Researcher: The starting design is a 93-residue minibinder against a single-stranded DNA-binding protein from Oscillospiraceae.

Target: MLFNNSSNKIRIIGFLVSEVKIINAYAIEFLIAVPRKVKKGEQGFNDVFTVYANEASTISFAKNHLHKGCVVVAKGELRTFTDKSVKICSSDITISSQNK

Starting design: DEEALSRIVIRLLAEQGVDARRASAPLDVGDETALRFRDRQGNLYLARIAPLDERGERLRVRLFRVDDRGASRPIATARVPASDADAARLRAQ

Predicted structure:
């Protein structure tokens, strides 16, 4: 290991379970679900995360392209908000093209 | 293959009274494939498809309704052959 630096990097791939929510003039949020691997016979669980974006090009992309059910790759970092919630703060959201 | 899986799931959803179409690209979750479907009202459904045998000739399809908070509620489970011919024969029964 070359460095012992702090690290806060997140990359997830999942699908939207909500539409994009406009929080204010400067921010949007949406919920992304990541299906878990499950053992035989178990109910399927999703891990659900809030994705938060406050960078203009990311907000514009999300508003124009993201809808419930879309599969996205979100890259960013975990942030704690004043209400103690933890969100994925992302400025790099892309639609997954695994269809091919 | 992907289109065949979608046709199977659409039929299974129809048996549950759900008229839905595929919503997005598949996701792989371990040895499962997860497909998403939407009905005309915008409700979201998830199909989790797993092989039942080593060669994947039989599949377990689990269907879920996904609410706006991301929780999955089971609505049906089916075991189906993977091939179109076996799927057609199964439907005729």
């Amino acid at each position: 290991m070359l460095f012992n630096n702090s690290s806060n990097k997140i990359r997830i791939i999942g699908f939207l379970v909500s539409e994009v929510k406009i929080i204010n003039a400067y921010a949007i949020e949406f919920l992304i679900a990541v299906p878990r691997k499950v053992k035989k016979g178990e109910q399927g669980f999703n891990d659900v995360f809030t994705v938060y974006a406050n960078e203009a090009s990311t907000i514009s992309f999300a508003k124009n392209h993201l809808h419930k059910g879309c599969v996205v790759v979100a890259k960013g970092e975990l942030r704690t908000f004043t209400d103690k919630s933890v969100k994925i703060c992302s400025s790099d959201i892309t639609i997954s093209s695994q269809n091919k | 293959d992907e289109e065949a899986l979608s046709r199977i799931v659409i039929r299974l959803l129809a048996e549950q009274g759900v008229d839905a179409r595929r919503a997005s690209a598949p996701l792989d979750v371990g040895d499962e494939t997860a497909l998403r479907f939407r009905d005309r009202q915008g409700n979201l459904y998830l199909a989790r498809i797993a092989p039942l045998d080593e060669r994947g000739e039989r599949l377990r399809v689990r269907l879920f309704r996904v609410d706006d908070r991301g929780a999955s509620r089971p609505i049906a489970t089916a075991r189906v052959p993977a091939s179109d011919a076996d799927a057609a024969r199964l439907r005729a029964q």

How does it sit?

Modeller: Its strands lie against the target. Binder L44, L46 and V66 cover a hydrophobic patch at target F15 and V17, while binder L27 and V29 meet target P35. Hydrogen bonds, many to the target's backbone, surround these contacts. The structures and every effect on binding are computed, reflecting a prediction model's assessment of the interface rather than a measurement.

Researcher: Binder R36, on strand 2, rests against target F15. What does R36→F do?

Modeller: It is computed to be neutral, so the start remains the running best. The phenylalanine also meets F15, and binder S24 gains contact with target V71. A ring apparently serves about as well as arginine's aliphatic stem.

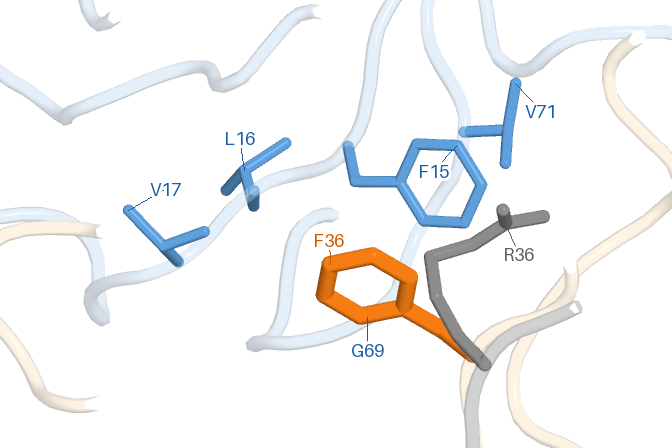
Binder R36→F, with the old side chain gray, the new one orange, and target residues including F15, G69 and V71 blue. These views use one predicted model apiece and draw its polar contacts as dashes; the discussion ignores those that don't recur across predictions.

Researcher: And E2→V? Binder E2, in the first helix, has no consistent target contact.

Modeller: Predicted binding is essentially unchanged, and the substitution is dropped. The valine only grazes target N99, probably too peripheral a contact to matter.

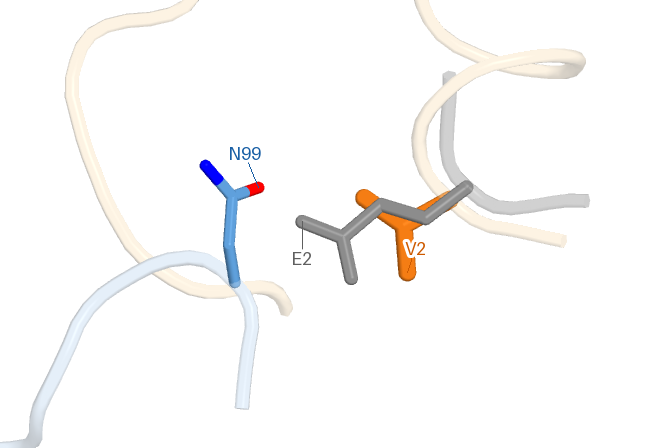
Binder E2→V beside target N99.

Researcher: What about V29→L with F64→Y? Binder V29, on strand 1, contacts target P35, R36 and K37, while F64, on strand 4, brushes target Q43 and G44.

Modeller: The pair is computed to be unfavorable. This mutant cannot be placed reliably on the target. Leucine might crowd the P35 region, but the effects of the two substitutions cannot be separated.

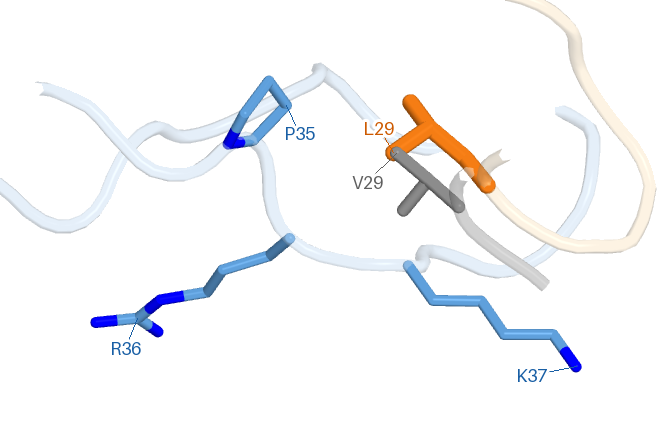
Binder V29→L with target P35, R36 and K37.

Researcher: Take E32→M with L44→F. Binder E32, on strand 2, skims target V38, and L44, on strand 3, lies against target F15, V17 and G69.

Modeller: Together they are computed to be unfavorable, and neither is kept. No dependable binding arrangement emerges. A rigid ring may fit poorly in leucine's space, though the methionine could also be responsible.

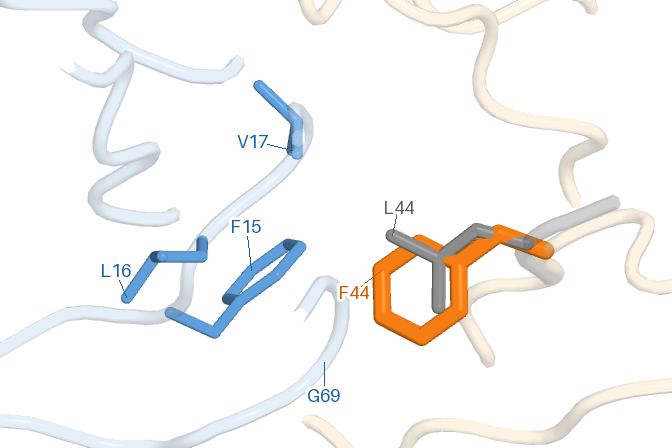
Binder L44→F with target F15, L16, V17 and G69.

Researcher: What if R36→E reverses the binder's charge next to target F15?

Modeller: That is computed to be unfavorable, and the binder's placement becomes uncertain. Since phenylalanine is tolerated, losing the positive charge is unlikely to be the cause. More plausibly, a carboxylate sits badly beside an aromatic ring and backbone carbonyls.

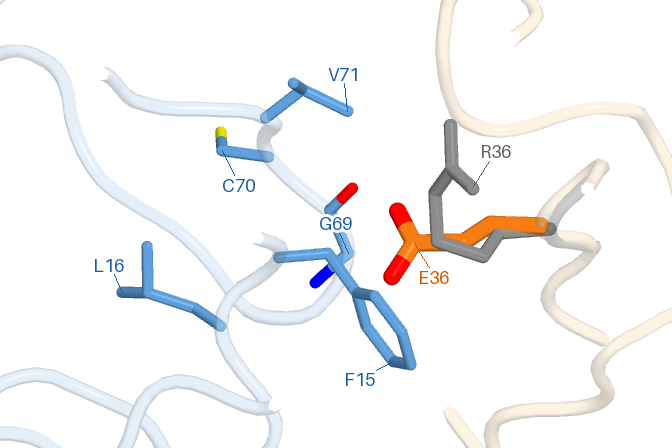
Binder R36→E, laid onto the earlier design's pose, near target F15, G69 and V71.

Researcher: Binder R38, on strand 2, hydrogen-bonds to the backbone of target K68. How does R38→V fare?

Modeller: It is computed to be favorable and gives a new running best. The valine touches K68 only lightly, while binder L44 trades its contact with target G69 for one with K68. Perhaps the hydrogen bond does not repay the cost of holding a flexible, positive arginine near a lysine.

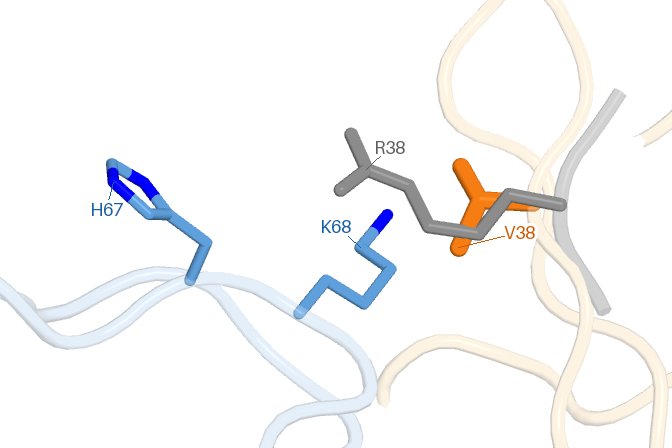
Binder R38→V beside target H67 and K68.

Researcher: With that carried forward, what about A34→V? Binder A34, on strand 2, just reaches target P35.

Modeller: The prediction is level with the running best, so alanine stays. Valine makes fuller contact with P35, but may add little because binder L27 and V29 already cover that proline.

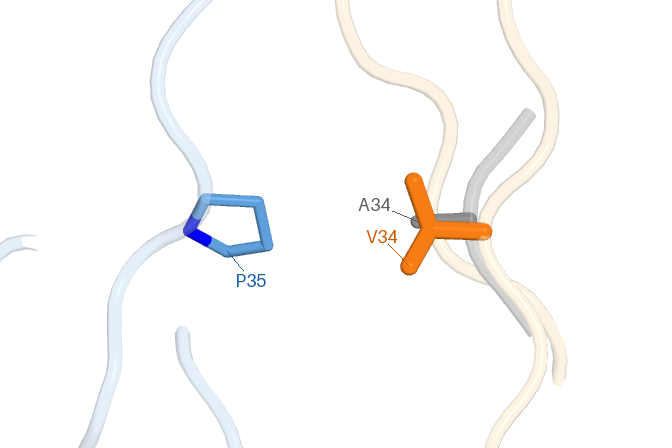
Binder A34→V next to target P35.

Researcher: Binder L44 now contacts target F15, V17 and K68. What happens with L44→D?

Modeller: This mutant is computed to be strongly unfavorable. It has no well-defined position on the target. Aspartate likely removes nonpolar contact while bringing a charge to a patch that cannot compensate for its lost water.

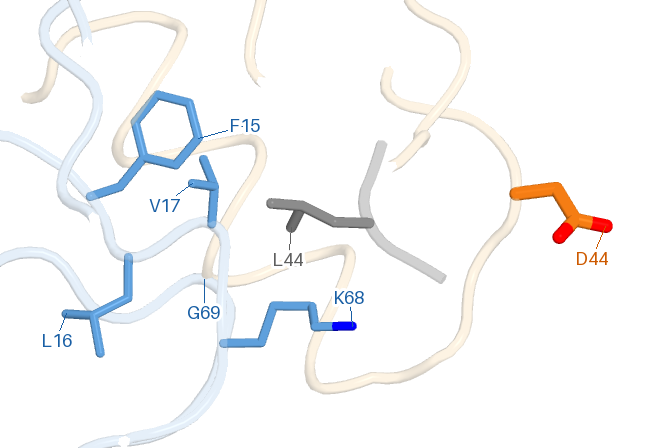
Binder L44→D, laid onto the earlier design's pose, with target F15, V17 and K68.

Researcher: And R48→Y? Binder R48, on strand 3, hydrogen-bonds to the backbone of target R36.

Modeller: Tyrosine there is computed to be unfavorable, leaving the geometry of the complex in doubt. Its stiff ring probably cannot present a donor to that backbone as arginine does.

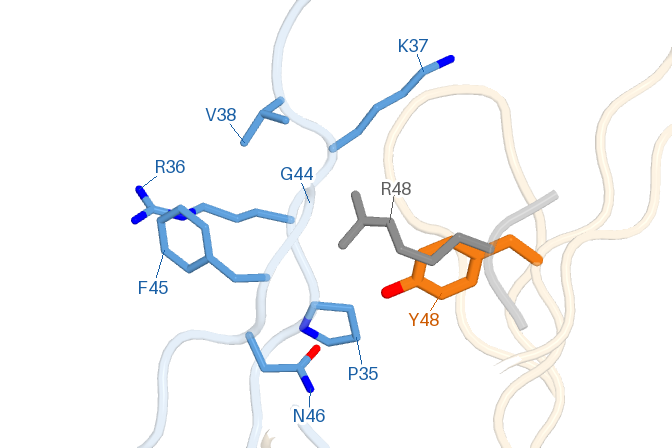
Binder R48→Y among target residues including P35, R36, K37 and N46.

Researcher: Consider S72→N with A92→L. Binder S72, on strand 5, hydrogen-bonds to target N46, while A92, in the second helix, makes no lasting target contact.

Modeller: The combination is computed to be favorable, and both join the running best. Binder N72 keeps the N46 bond, rests against target G44 and bonds to its backbone. Binder L92 still has no regular partner on the target. Asparagine's longer reach is a plausible explanation, but neither substitution is seen alone.

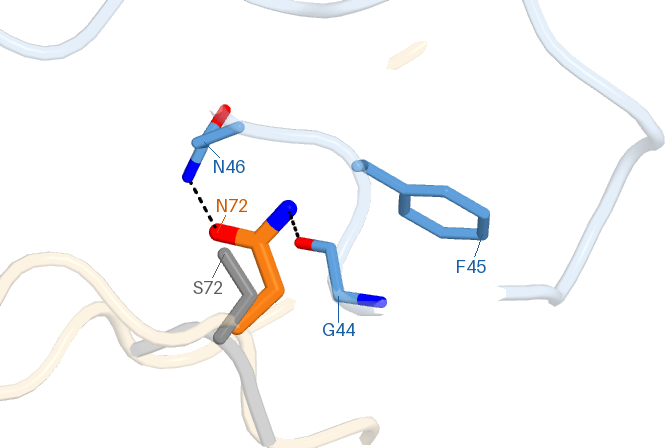
Binder S72→N with target G44, F45 and N46.

Researcher: Binder A50, on strand 3, has no stable contact with the target. What does A50→E do?

Modeller: It is computed to be unfavorable. The glutamate only brushes target K40 and G41, and binder V66 loses contact with target V17. With no salt bridge formed, the added charge may unsettle the fit for little return.

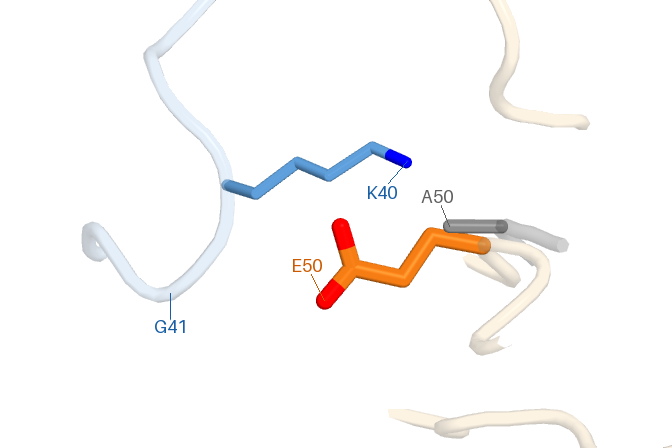
Binder A50→E near target K40 and G41.

Researcher: What about R36→T, replacing the binder arginine that lies against target F15?

Modeller: Threonine is computed to be strongly favorable, making this the running best. It keeps the F15 contact, meets target G69 and hydrogen-bonds to its backbone. Binder S24 gives up its own G69 bond and its contact with target C70, while binder V66 shifts from target V17 to F15. Threonine seems to offer a compact pairing of nonpolar surface and a donor that arginine, phenylalanine and glutamate cannot match.

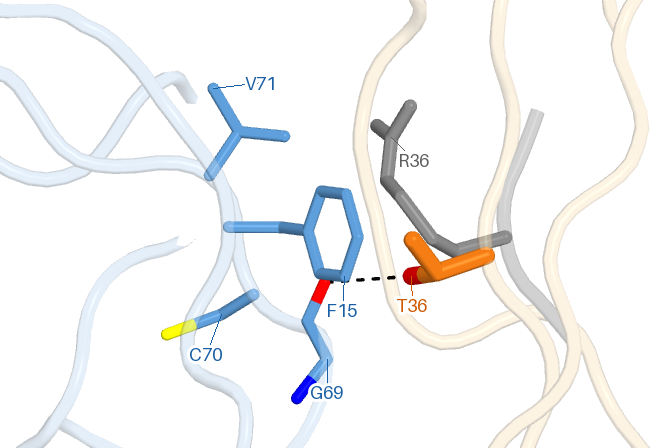
Binder R36→T with target F15, G69, C70 and V71.

Researcher: Binder G70, on strand 5, bonds to target N46 through its own backbone. How does G70→P compare?

Modeller: It is computed to be unfavorable by a wide margin. The proline contacts target F45, and the N46 bond is gone. Binder S24, L27 and A34 move onto target F15, S24 and L27 leave target V71, and binder L44 loses F15. Proline lacks an amide hydrogen and restricts the backbone, either of which could explain this rearrangement.

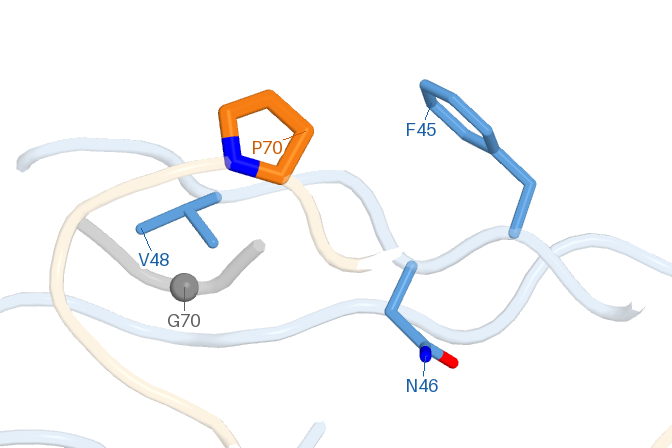
Binder G70→P, with the old binder laid onto the new pose, near target F45, N46 and V48.

Researcher: And A23→L with R62→K? Binder A23, in a loop, sits against target G69, and R62, on strand 4, bonds to the backbone of target E42.

Modeller: This double mutant is computed to be unfavorable. Both new residues preserve those contacts, but binder L27 loses target V71. The contacts do not reveal which substitution is responsible.

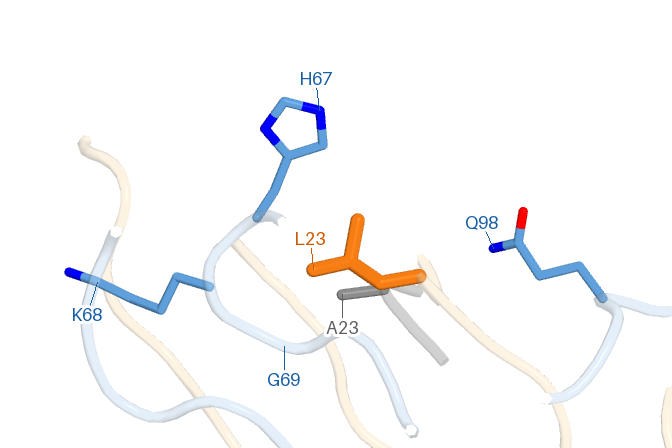
Binder A23→L with target H67, K68, G69 and Q98.

Researcher: The backbone of binder G42, on strand 3, hydrogen-bonds to target K68. What comes of G42→Q?

Modeller: No clear difference is computed, so glycine is retained. The bond persists, presumably because it needs no particular side chain, and binder P74 picks up a contact with target Q43.

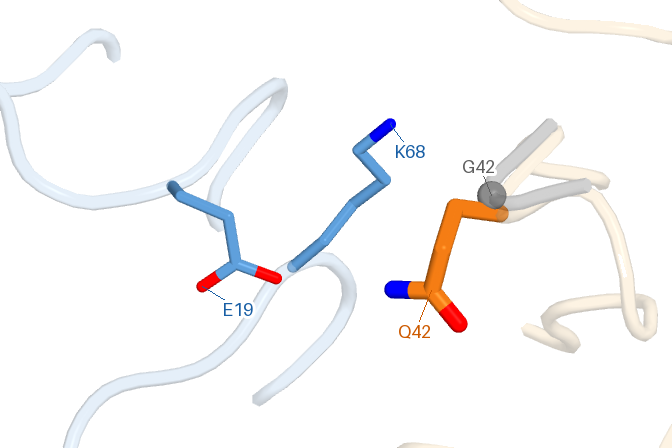
Binder G42→Q near target E19 and K68.

Researcher: What does A23→L do alone, where the binder's alanine meets target G69?

Modeller: By itself it is computed to be unfavorable. Here the leucine holds no consistent target contact, suggesting that a small residue fits better. This could account for the result with R62→K, whose own effect remains unknown.

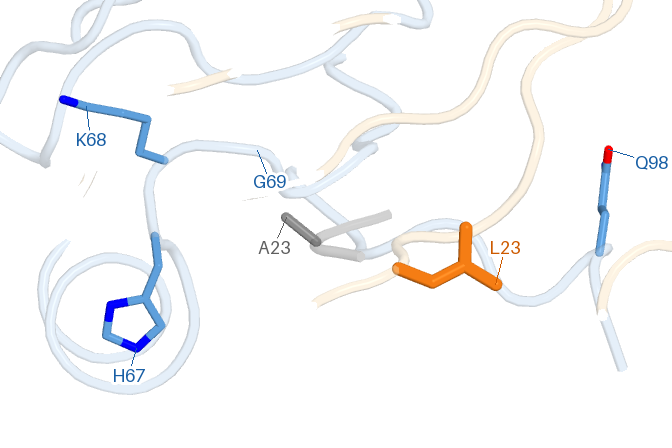
Binder A23→L beside target H67, K68, G69 and Q98.

Researcher: Which design comes out best overall?

Modeller: The one carrying R36→T, R38→V, S72→N and A92→L. It is computed to be far more favorable than the start, with a confidently predicted interface.

Final design: DEEALSRIVIRLLAEQGVDARRASAPLDVGDETALTFVDRQGNLYLARIAPLDERGERLRVRLFRVDDRGANRPIATARVPASDADAARLRLQ

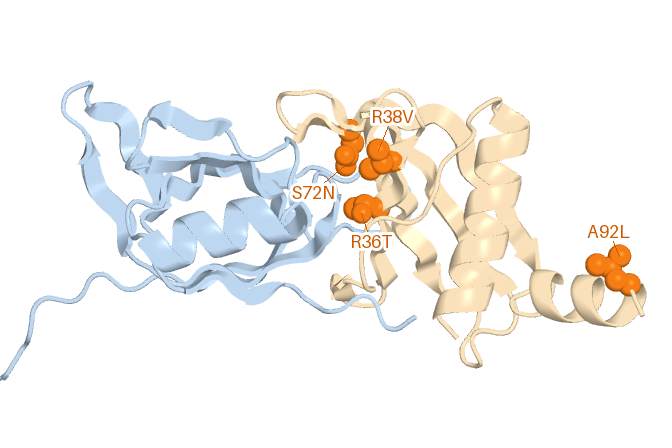
The final complex, with the target pale blue, the binder pale orange and side chains that differ from the start as orange spheres.

Researcher: So what does this target want from a binder?

Modeller: The predictions favor aliphatic cover for its hydrophobic surface: binder L44, L46 and V66 around target F15, and binder L27 and V29 around target P35. Near target K68 and G69, they prefer compact, uncharged binder residues, namely threonine at 36, valine at 38 and alanine at 23.

Around that core, the favored design hydrogen-bonds to the target's backbone through T36, R48, R62 and N72, although N72's predicted benefit is seen only alongside L92. The backbones of binder G42 and G70 add bonds to target K68 and N46.

The predictions argue most strongly against aspartate at binder position 44 and proline at 70, and also against glutamate at 36 or 50, tyrosine at 48 and leucine at 23. Extra contact alone, as with valine at 2 or 34, brings no computed gain.